User: An arginine juts from a helix of my target, near a lysine, where an antibody Fv is modelled to sit. The target is an RNA polymerase alpha subunit C-terminal domain-containing protein from the Terrabacteria group.

Target: MTEANSGHPFPPGMSRPALQALEVAGITSLEDIARHSEAELLKLHGFGPKSIRILRPALEQIGLAFAESGKKR

Starting Fv: VH: QVQLVQSGAEVKKPGASVKVSCKASGYTFLLDSIEWVRQAPRQGLEWMGEIFIGYNVTRLNQKFKDRVTMTRDTSTSTVYMELSSLRSEDTAVYYCARETSTDVIDYWGQGTLVTVSS VL: DIVMTQTPLSLSVTPGQPASISCRSSQSVLTGSGTNYLYWYLHKPGQPPQLLIYEASNRASGVPDRFSGSGSGTDFTLKISRVEAEDVGVYYCMQGLEVPNTFGGGTKVEIK

Predicted starting complex, target first:
């Protein structure tokens, strides 16, 4: 199965450290992001508050949101 | 060298609008965001919002949400902040500042004094 | 909104003596990554604000080593080991964790 392009890509403006953190965590799409809470993602070294501010409107544009604390989607 | 150069001082009457420009140079304009911060006389600094240049999306302080518009012109590397329905309380120095992709607001424009008086 | 409380409101310091400024946030600005999203700025008369310290303890480029930041979570301190004439101005802490970003009320530093 070639699902490397399944899901929506990350928006522009993401820092290289943030993208590396997501790659290491196996998070490759906006749909993957939506399975995690903001607090969970902020535990990743290199992923900071600006990444949250970039990703939130991108999620909203496709009808998604970050997971609630302690839940995955 | 990073520079943010803002438009000149403005005097406005209550109910008018003001549009402040912020021209960026010395870095890759599309990769960072521009923040807007103001300071009223004898007051502290107040964050107004930000625009993500490459994404062309804004995040605004809810206090100003209905009165502030932020836009950008990538051909001139310029950001604009427009504040409408001005009140005397909006008299302040308005600053633009760059926020890096690593969460640091490091360079500020020189400030633009907006005076709102009858 | 995260409220940032600075003390003191003002300092009058003899040249060459130390100064210390406290900043307390109403909520922790520390994330699970171990980063404190706490920043210090100096606003000198007639100039834009200047970044001094980012992420609680890192000096920005070009900032002299007499400036240091410390603290974690909700309690933070900026120290100036030997105050010089060019250090006069208003110092602000800022949190960068949550929108809206918020500043402390400022601490005015003057030379006696």
């Amino acid at each position: 199965m070639t699902e490397a392009n399944s899901g929506h890509p990350f928006p522009p403006g993401m820092s290289r450290p943030a993208l590396q953190a997501l790659e290491v965590a196996g998070i490759t799409s906006l749909e993957d992001i939506a399975r995690h809470s903001e607090a969970e993602l902020l535990k990743l070294h290199g992923f900071g508050p600006k990444s949250i501010r970039i990703l939130r409107p991108a999620l909203e544009q496709i009808g998604l949101a970050f997971a609630e604390s302690g839940k995955k989607r | 060298q990073v520079q943010l150069v803002q438009s000149g001082a403005e005097v406005k009457k209550p109910g008018a609008s003001v549009k402040v420009s912020c021209k960026a140079s010395g870095y890759t304009f599309l990769l960072d965001s521009i923040e807007w911060v103001r300071q009223a006389p004898r007051q502290g600094l107040e964050w107004m919002g930000e625009i993500f240049i490459g994404y062309n999306v804004t995040r605004l302080n809810q206090k100003f949400k209905d009165r502030v518009t932020m836009t950008r012109d990538t051909s001139t590397s310029t950001v604009y902040m427009e504040l409408s329905s001005l009140r005397s309380e909006d008299t302040a120095v308005y600053y633009c500042a760059r926020e890096t992709s690593t969460d640091v607001i490091d360079y500020w424009g020189q400030g633009t004094l907006v005076t709102v008086s009858s | 909104d995260i409220v940032m409380t600075q003390t003191p409101l003002s300092l009058s310091v003899t040249p060459g003596q130390p100064a210390s400024i406290s900043c307390r946030s109403s909520q922790s600005v520390l994330t699970g990554s171990g980063t404190n999203y706490l920043y210090w700025y100096l606003h000198k008369p007639g100039q834009p604000p200047q970044l001094l310290i980012y992420e609680a303890s890192n000096r920005a480029s070009g900032v002299p080593d007499r400036f240091s930041g410390s603290g974690s979570g909700t309690d933070f301190t900026l120290k100036i080991s030997r105050v010089e004439a060019e250090d006069v101005g208003v110092y602000y802490c800022m949190q960068g964790l949550e929108v809206p970003n918020t500043f402390g009320g400022g601490t005015k530093v003057e030379i006696k």

Advisor: Those are target Arg53 and Lys50. Antibody residues carry VH or VL, numbered sequentially along each chain; unprefixed residues are the target's. Each variant is compared with the parent, the best design so far. All structures and shifts in binding are predictions, not measurements.

User: What does VH Phe52→Leu + VH Tyr55→Asp + VH Arg59→Asn do?

Advisor: VH Phe52 rests against Lys50, Arg53 and Ile54. VH Tyr55 touches Pro11, Pro12, Pro57 and Ala58, and VH Arg59 lies near Arg56. The variant is expected to enhance affinity greatly and becomes the parent. The leucine keeps Ile54, the aspartate keeps Pro12, and the asparagine grazes Arg53. Relief of repulsion from Arg56 may outweigh the lost packing, though no change is isolated.

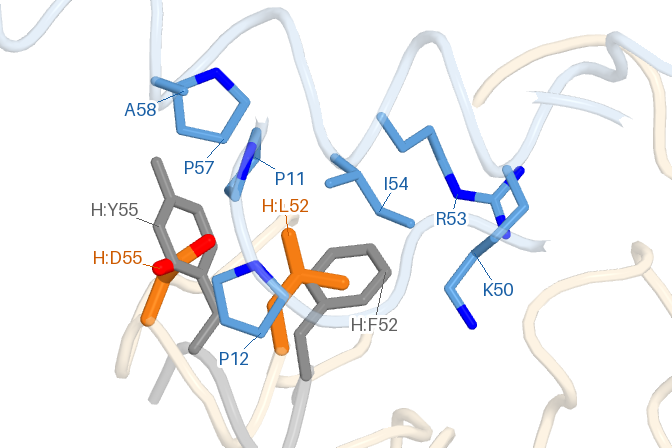
VH Tyr55→Asp and VH Phe52→Leu near Pro12, Ile54 and Pro57, with old side chains gray, new ones orange and target residues blue. Here and below, any dashes link polar atoms that lie close in one sampled model; some don't hold up in repeat predictions, and the text doesn't count them.

User: And VH Asp55→Ile + VH Val57→Ala + VH Asp103→Glu?

Advisor: The old residues touch Pro12, Pro57 and the Gly48–Lys50 stretch, respectively. This combination is expected to enhance affinity and is carried forward. VH Ile55 spans Pro12 and Pro57, the other two keep their contacts, and VH Asn59 and VL Ser33 gain hydrogen bonds to Arg53 and His45. A nonpolar residue plausibly suits the prolines, but the credit belongs to the set.

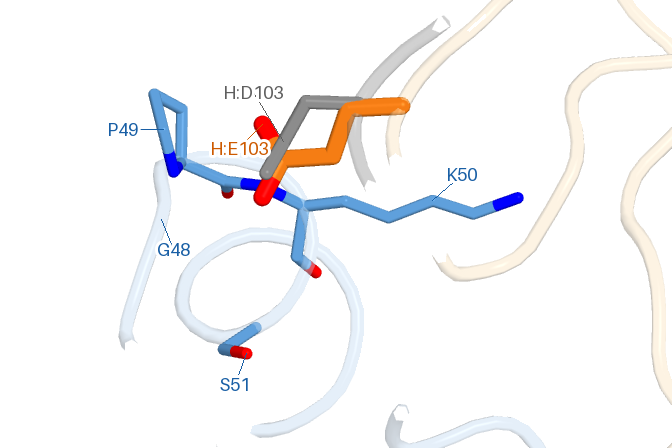
VH Asp103→Glu beside Gly48, Pro49 and Lys50.

User: What about VH Asn59→Asp + VL Tyr37→His + VL Leu97→Tyr?

Advisor: VH Asn59 hydrogen-bonds to the Arg53 backbone, while both VL residues lie against Pro49. A large reduction in affinity is expected. The hydrogen bond disappears, and although the histidine holds Pro49, the new tyrosine only brushes it. Either loss could contribute.

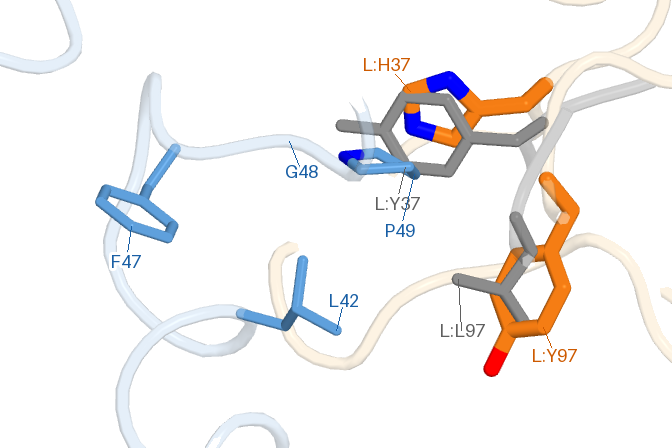
VL Tyr37→His and VL Leu97→Tyr around Leu42 and Pro49.

User: How does VH Glu103→Asp fare alone?

Advisor: The glutamate lies along Gly48, Pro49 and Lys50, hydrogen-bonding to the lysine's backbone. Predicted affinity is about the same, so the parent stays. Aspartate loses Pro49 but keeps that bond, which may matter more than length.

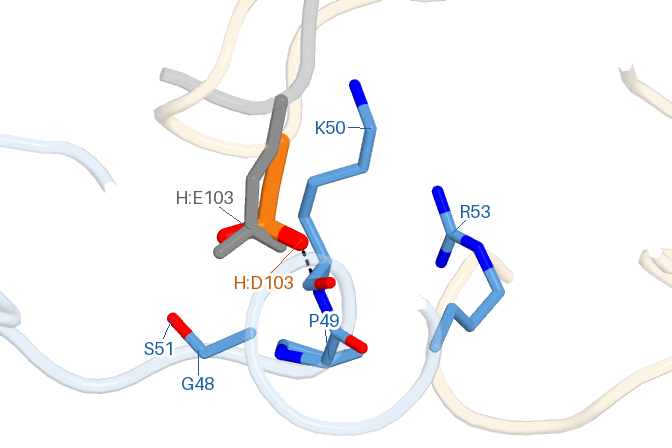
VH Glu103→Asp next to Gly48, Pro49 and Lys50.

User: And VH Ser33→Arg + VL Thr31→Asp + VL Val99→Ile?

Advisor: VH Ser33 hydrogen-bonds to Lys50, VL Thr31 touches Leu42, and VL Val99 meets Arg53. These changes are expected to reduce affinity sharply. The new arginine sits near Arg53, the antibody shifts, and contacts with Lys50 and Ser15 are lost. Charge repulsion is a plausible cause, though VL Asp31 also leaves Leu42.

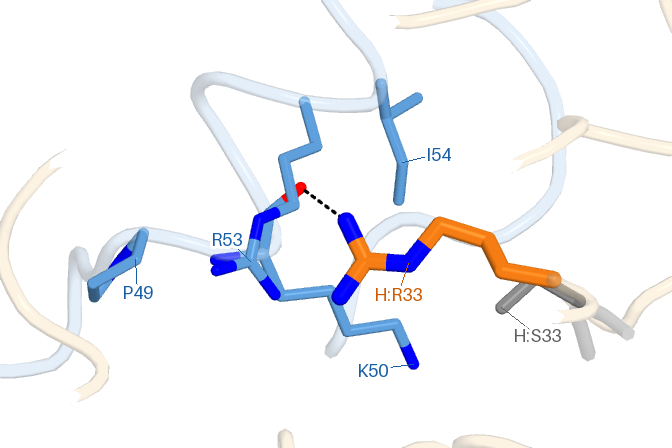
VH Ser33→Arg with Lys50 and Arg53.

User: What happens with VH Glu99→Ser?

Advisor: The glutamate forms a salt bridge with Arg53, leans on Lys50 and bonds to it through its own backbone. Serine is expected to reduce affinity. It hydrogen-bonds to Lys50, but apparently nothing makes up for the lost bridge and packing.

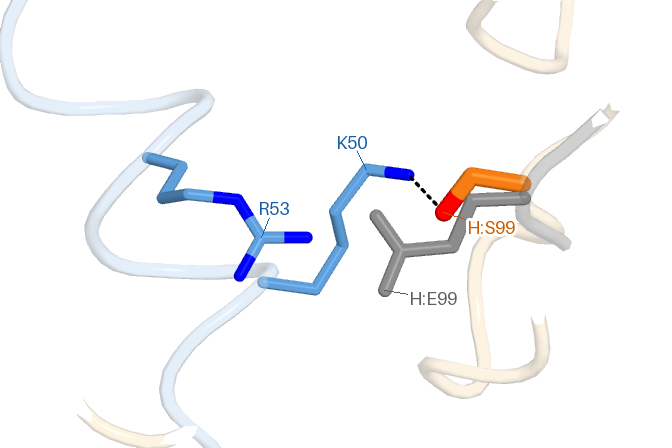
VH Glu99→Ser beside Lys50 and Arg53.

User: And VH Glu99→Pro?

Advisor: The same Lys50 and Arg53 contacts are at stake. Expected affinity hardly moves, and the parent is retained. Proline scarcely reaches Lys50, but VH Glu35 now pairs with Arg53 and VH Glu50 with Lys50. These neighbouring acids may compensate.

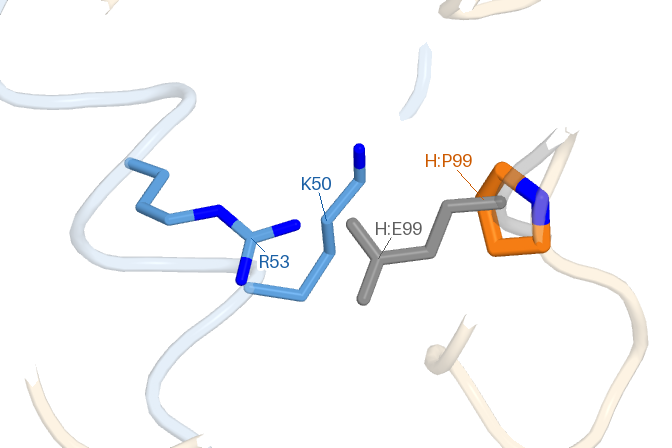
VH Glu99→Pro beside Lys50 and Arg53.

User: What of VH Glu50→Leu + VH Leu52→Lys + VL Tyr37→Phe?

Advisor: VH Glu50 makes a salt bridge with Arg53, VH Leu52 touches Ile54, and VL Tyr37 touches Pro49. The trio is expected to reduce affinity greatly. The antibody cannot be placed reliably, so its contacts are unknown. Removing an acid and adding a base probably suits this positive patch poorly.

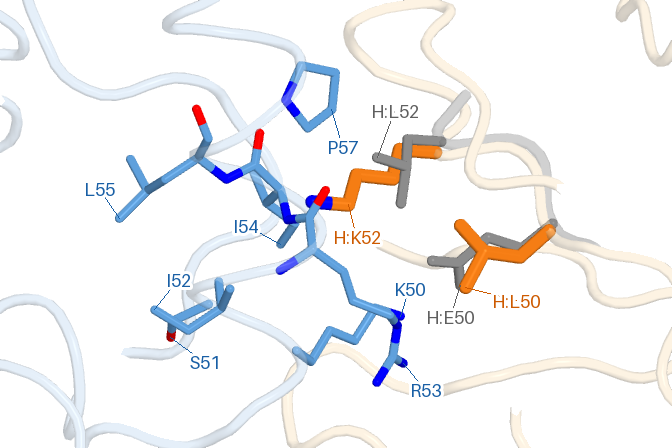
VH Leu52→Lys and VH Glu50→Leu, overlaid on the parent's pose, near Lys50, Arg53 and Ile54.

User: What about VH Glu50→Trp?

Advisor: The glutamate both lies against Arg53 and pairs with its charge. A steep reduction in affinity is expected. Tryptophan contacts Lys50 and Arg53, but the bridge goes, as does the hydrogen bond from VH Asn59. Bulk seems a poor substitute for charge here.

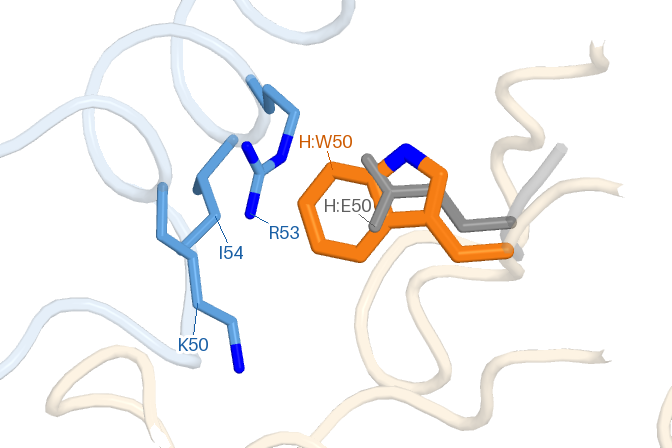
VH Glu50→Trp with Lys50, Arg53 and Ile54.

User: And VH Glu50→Gln?

Advisor: This replaces the same partner of Arg53 with a similarly sized amide. It is expected to reduce affinity, though less than tryptophan. Glutamine only skims Arg53, and VH Glu99 loses its bridge too. New hydrogen bonds from VL Gly96 and VL Asn101 to Arg53 apparently cannot replace the charge pairing.

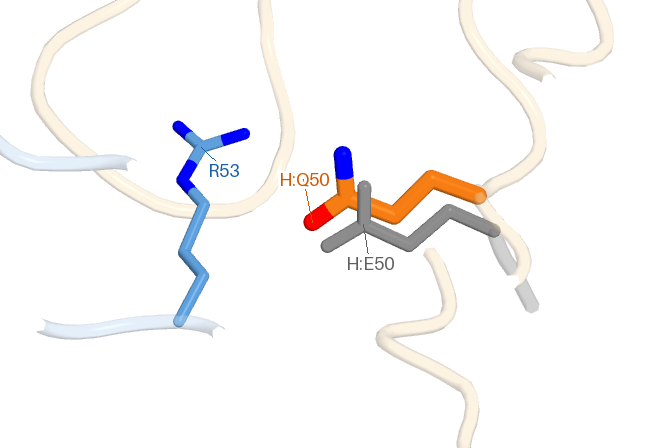
VH Glu50→Gln next to Arg53.

User: What does VL Asn101→Phe do?

Advisor: The asparagine hardly contacts Arg53. Phenylalanine is expected to enhance affinity, and this variant becomes the parent. Its ring settles against Arg53, perhaps making a cation–π interaction, in which an aromatic face attracts a positive charge. That seems to outweigh the hydrogen bonds lost from VH Asn59 to Arg53 and from VL Ser33 to His45.

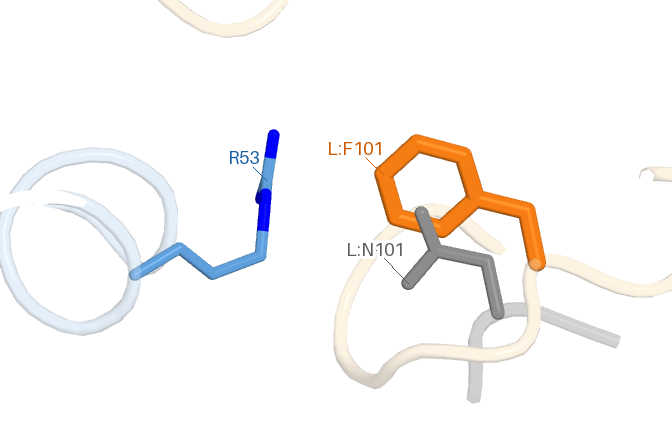
VL Asn101→Phe next to Arg53.

User: And VH Leu31→Arg?

Advisor: The leucine just brushes Gly13. Affinity is expected to stay level, leaving the parent in place. Arginine is equally peripheral, which probably explains the tolerance.

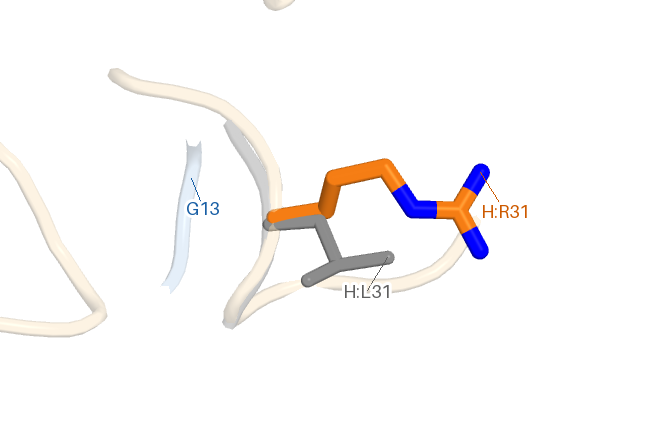
VH Leu31→Arg near Gly13.

User: How about VH Leu31→Tyr + VH Gly54→Met + VH Asn59→Trp?

Advisor: The originals make only glancing contact with Gly13, Pro12 and Arg53, respectively. Together the changes are expected to reduce affinity. Methionine covers Pro12 and Gly13, tryptophan reaches Arg53 and Pro57, and tyrosine finds no lasting partner. VH Ile55 and VH Ala57 lose their proline contacts, suggesting that the added bulk displaces them.

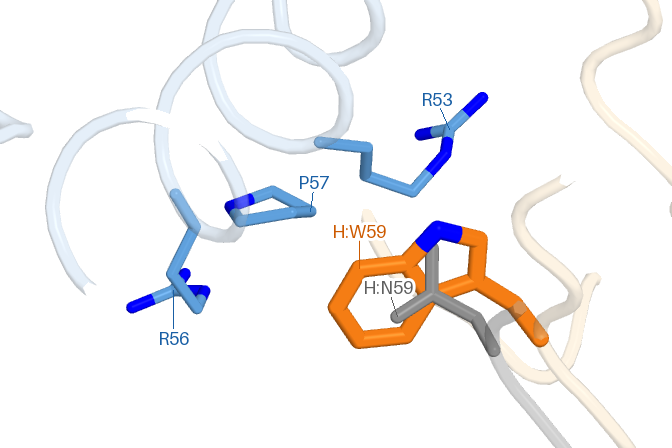
VH Asn59→Trp among Arg53, Arg56 and Pro57.

User: And VH Ile55→Leu + VH Thr102→Asp + VH Glu103→Asp?

Advisor: VH Ile55 touches Pro11 and Pro57, VH Thr102 grazes Ser15, and VH Glu103 lines Gly48–Lys50. No real difference in affinity is expected, so the parent stands. VH Asp102 hydrogen-bonds to Ser15, while VH Leu55 trades Pro57 for Ile54, which VH Leu52 releases. Gains and losses may cancel.

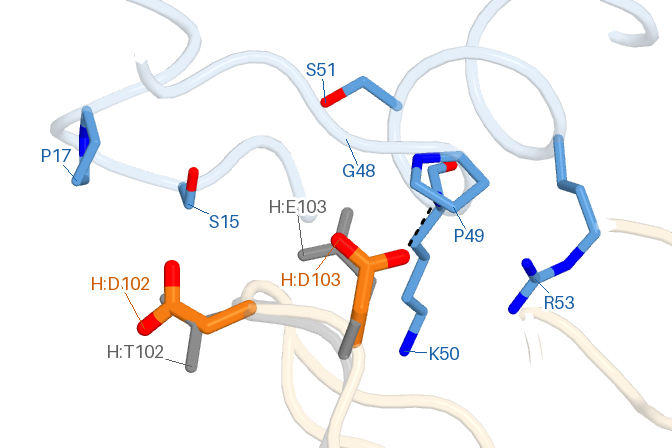
VH Glu103→Asp and VH Thr102→Asp near Ser15, Gly48 and Lys50.

User: What comes of VH Asp32→Trp + VH Ser101→Asn + VL Leu97→Met?

Advisor: VH Asp32 skims Lys50, VH Ser101 meets Ser15, and VL Leu97 rests on Pro49. This set is expected to reduce affinity. The VH contacts look similar, but methionine only brushes Leu42 and Pro49. Looser packing or the lost acid might be responsible; the contacts do not settle it.

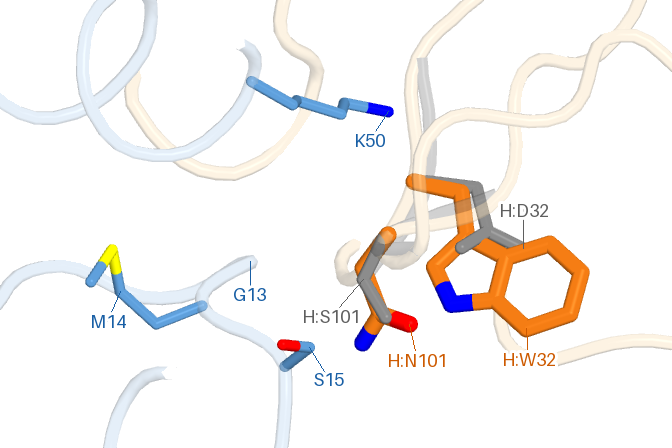
VH Ser101→Asn and VH Asp32→Trp near Ser15 and Lys50.

User: And VH Glu103→Asp + VL Ser33→Gly + VL Val99→Leu?

Advisor: VH Glu103 lines Gly48–Lys50, VL Ser33 touches Lys43 and bonds backbone to backbone with Leu42, and VL Val99 grazes Arg53. Expected affinity is essentially unchanged, and the parent remains. Aspartate preserves its contacts, glycine keeps Leu42 and swaps Lys43 for His45, and leucine meets Arg53. Any gain may be offset by losing a Pro11 contact and VH Glu99's bridge to Lys50.

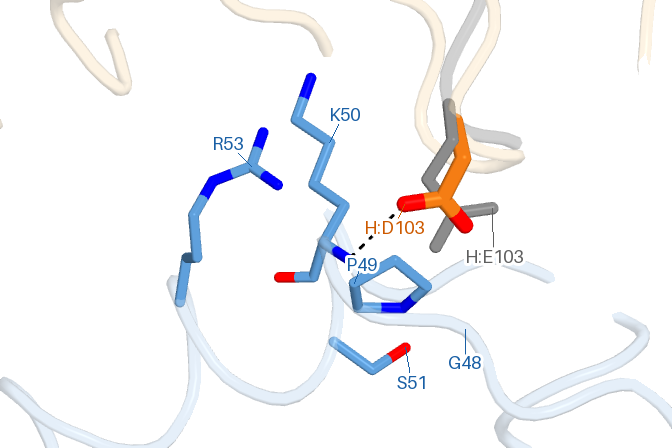
VH Glu103→Asp alongside Gly48, Pro49 and Lys50.

User: Which design is best overall, and what does this target want?

Advisor: The best carries VH Phe52→Leu + VH Tyr55→Ile + VH Val57→Ala + VH Arg59→Asn + VH Asp103→Glu + VL Asn101→Phe. Together these are expected to enhance affinity greatly over the start, and the interface is confidently modelled.

Final Fv: VH: QVQLVQSGAEVKKPGASVKVSCKASGYTFLLDSIEWVRQAPRQGLEWMGEILIGINATNLNQKFKDRVTMTRDTSTSTVYMELSSLRSEDTAVYYCARETSTEVIDYWGQGTLVTVSS VL: DIVMTQTPLSLSVTPGQPASISCRSSQSVLTGSGTNYLYWYLHKPGQPPQLLIYEASNRASGVPDRFSGSGSGTDFTLKISRVEAEDVGVYYCMQGLEVPFTFGGGTKVEIK

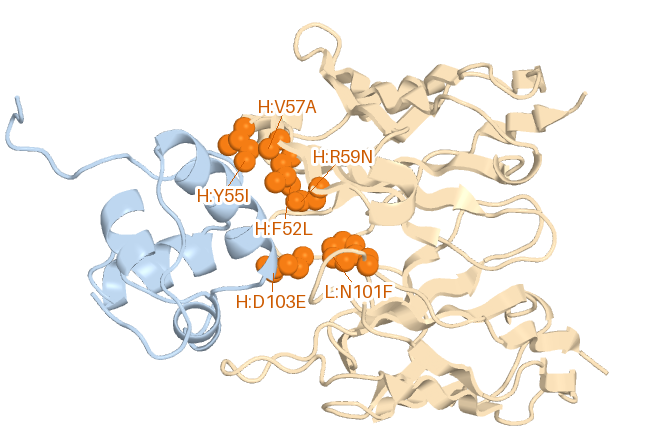
The whole final complex, with the target pale blue, the antibody pale orange and side chains that differ from the start as orange spheres.

The predictions favor surrounding Arg53 with an acid at VH position 50 and an aromatic ring at VL position 101. VH Glu99 bridges both Arg53 and Lys50; proline is tolerated there, but serine is disfavored. Lys50 also takes hydrogen bonds from VH Ser33, the VH Thr100 backbone and either acid at VH position 103.

Around that charged centre, they favor modest nonpolar side chains at VH positions 52, 55 and 57 against Ile54, Pro11 and Pro57, with VL Tyr37 and VL Leu97 on Pro49. They argue against removing the charge of VH Glu50. Less certainly, since those changes come in groups, they also disfavor bases at VH positions 33, 52 and 59, extra bulk at VH positions 54 and 59, and looser packing around Pro49.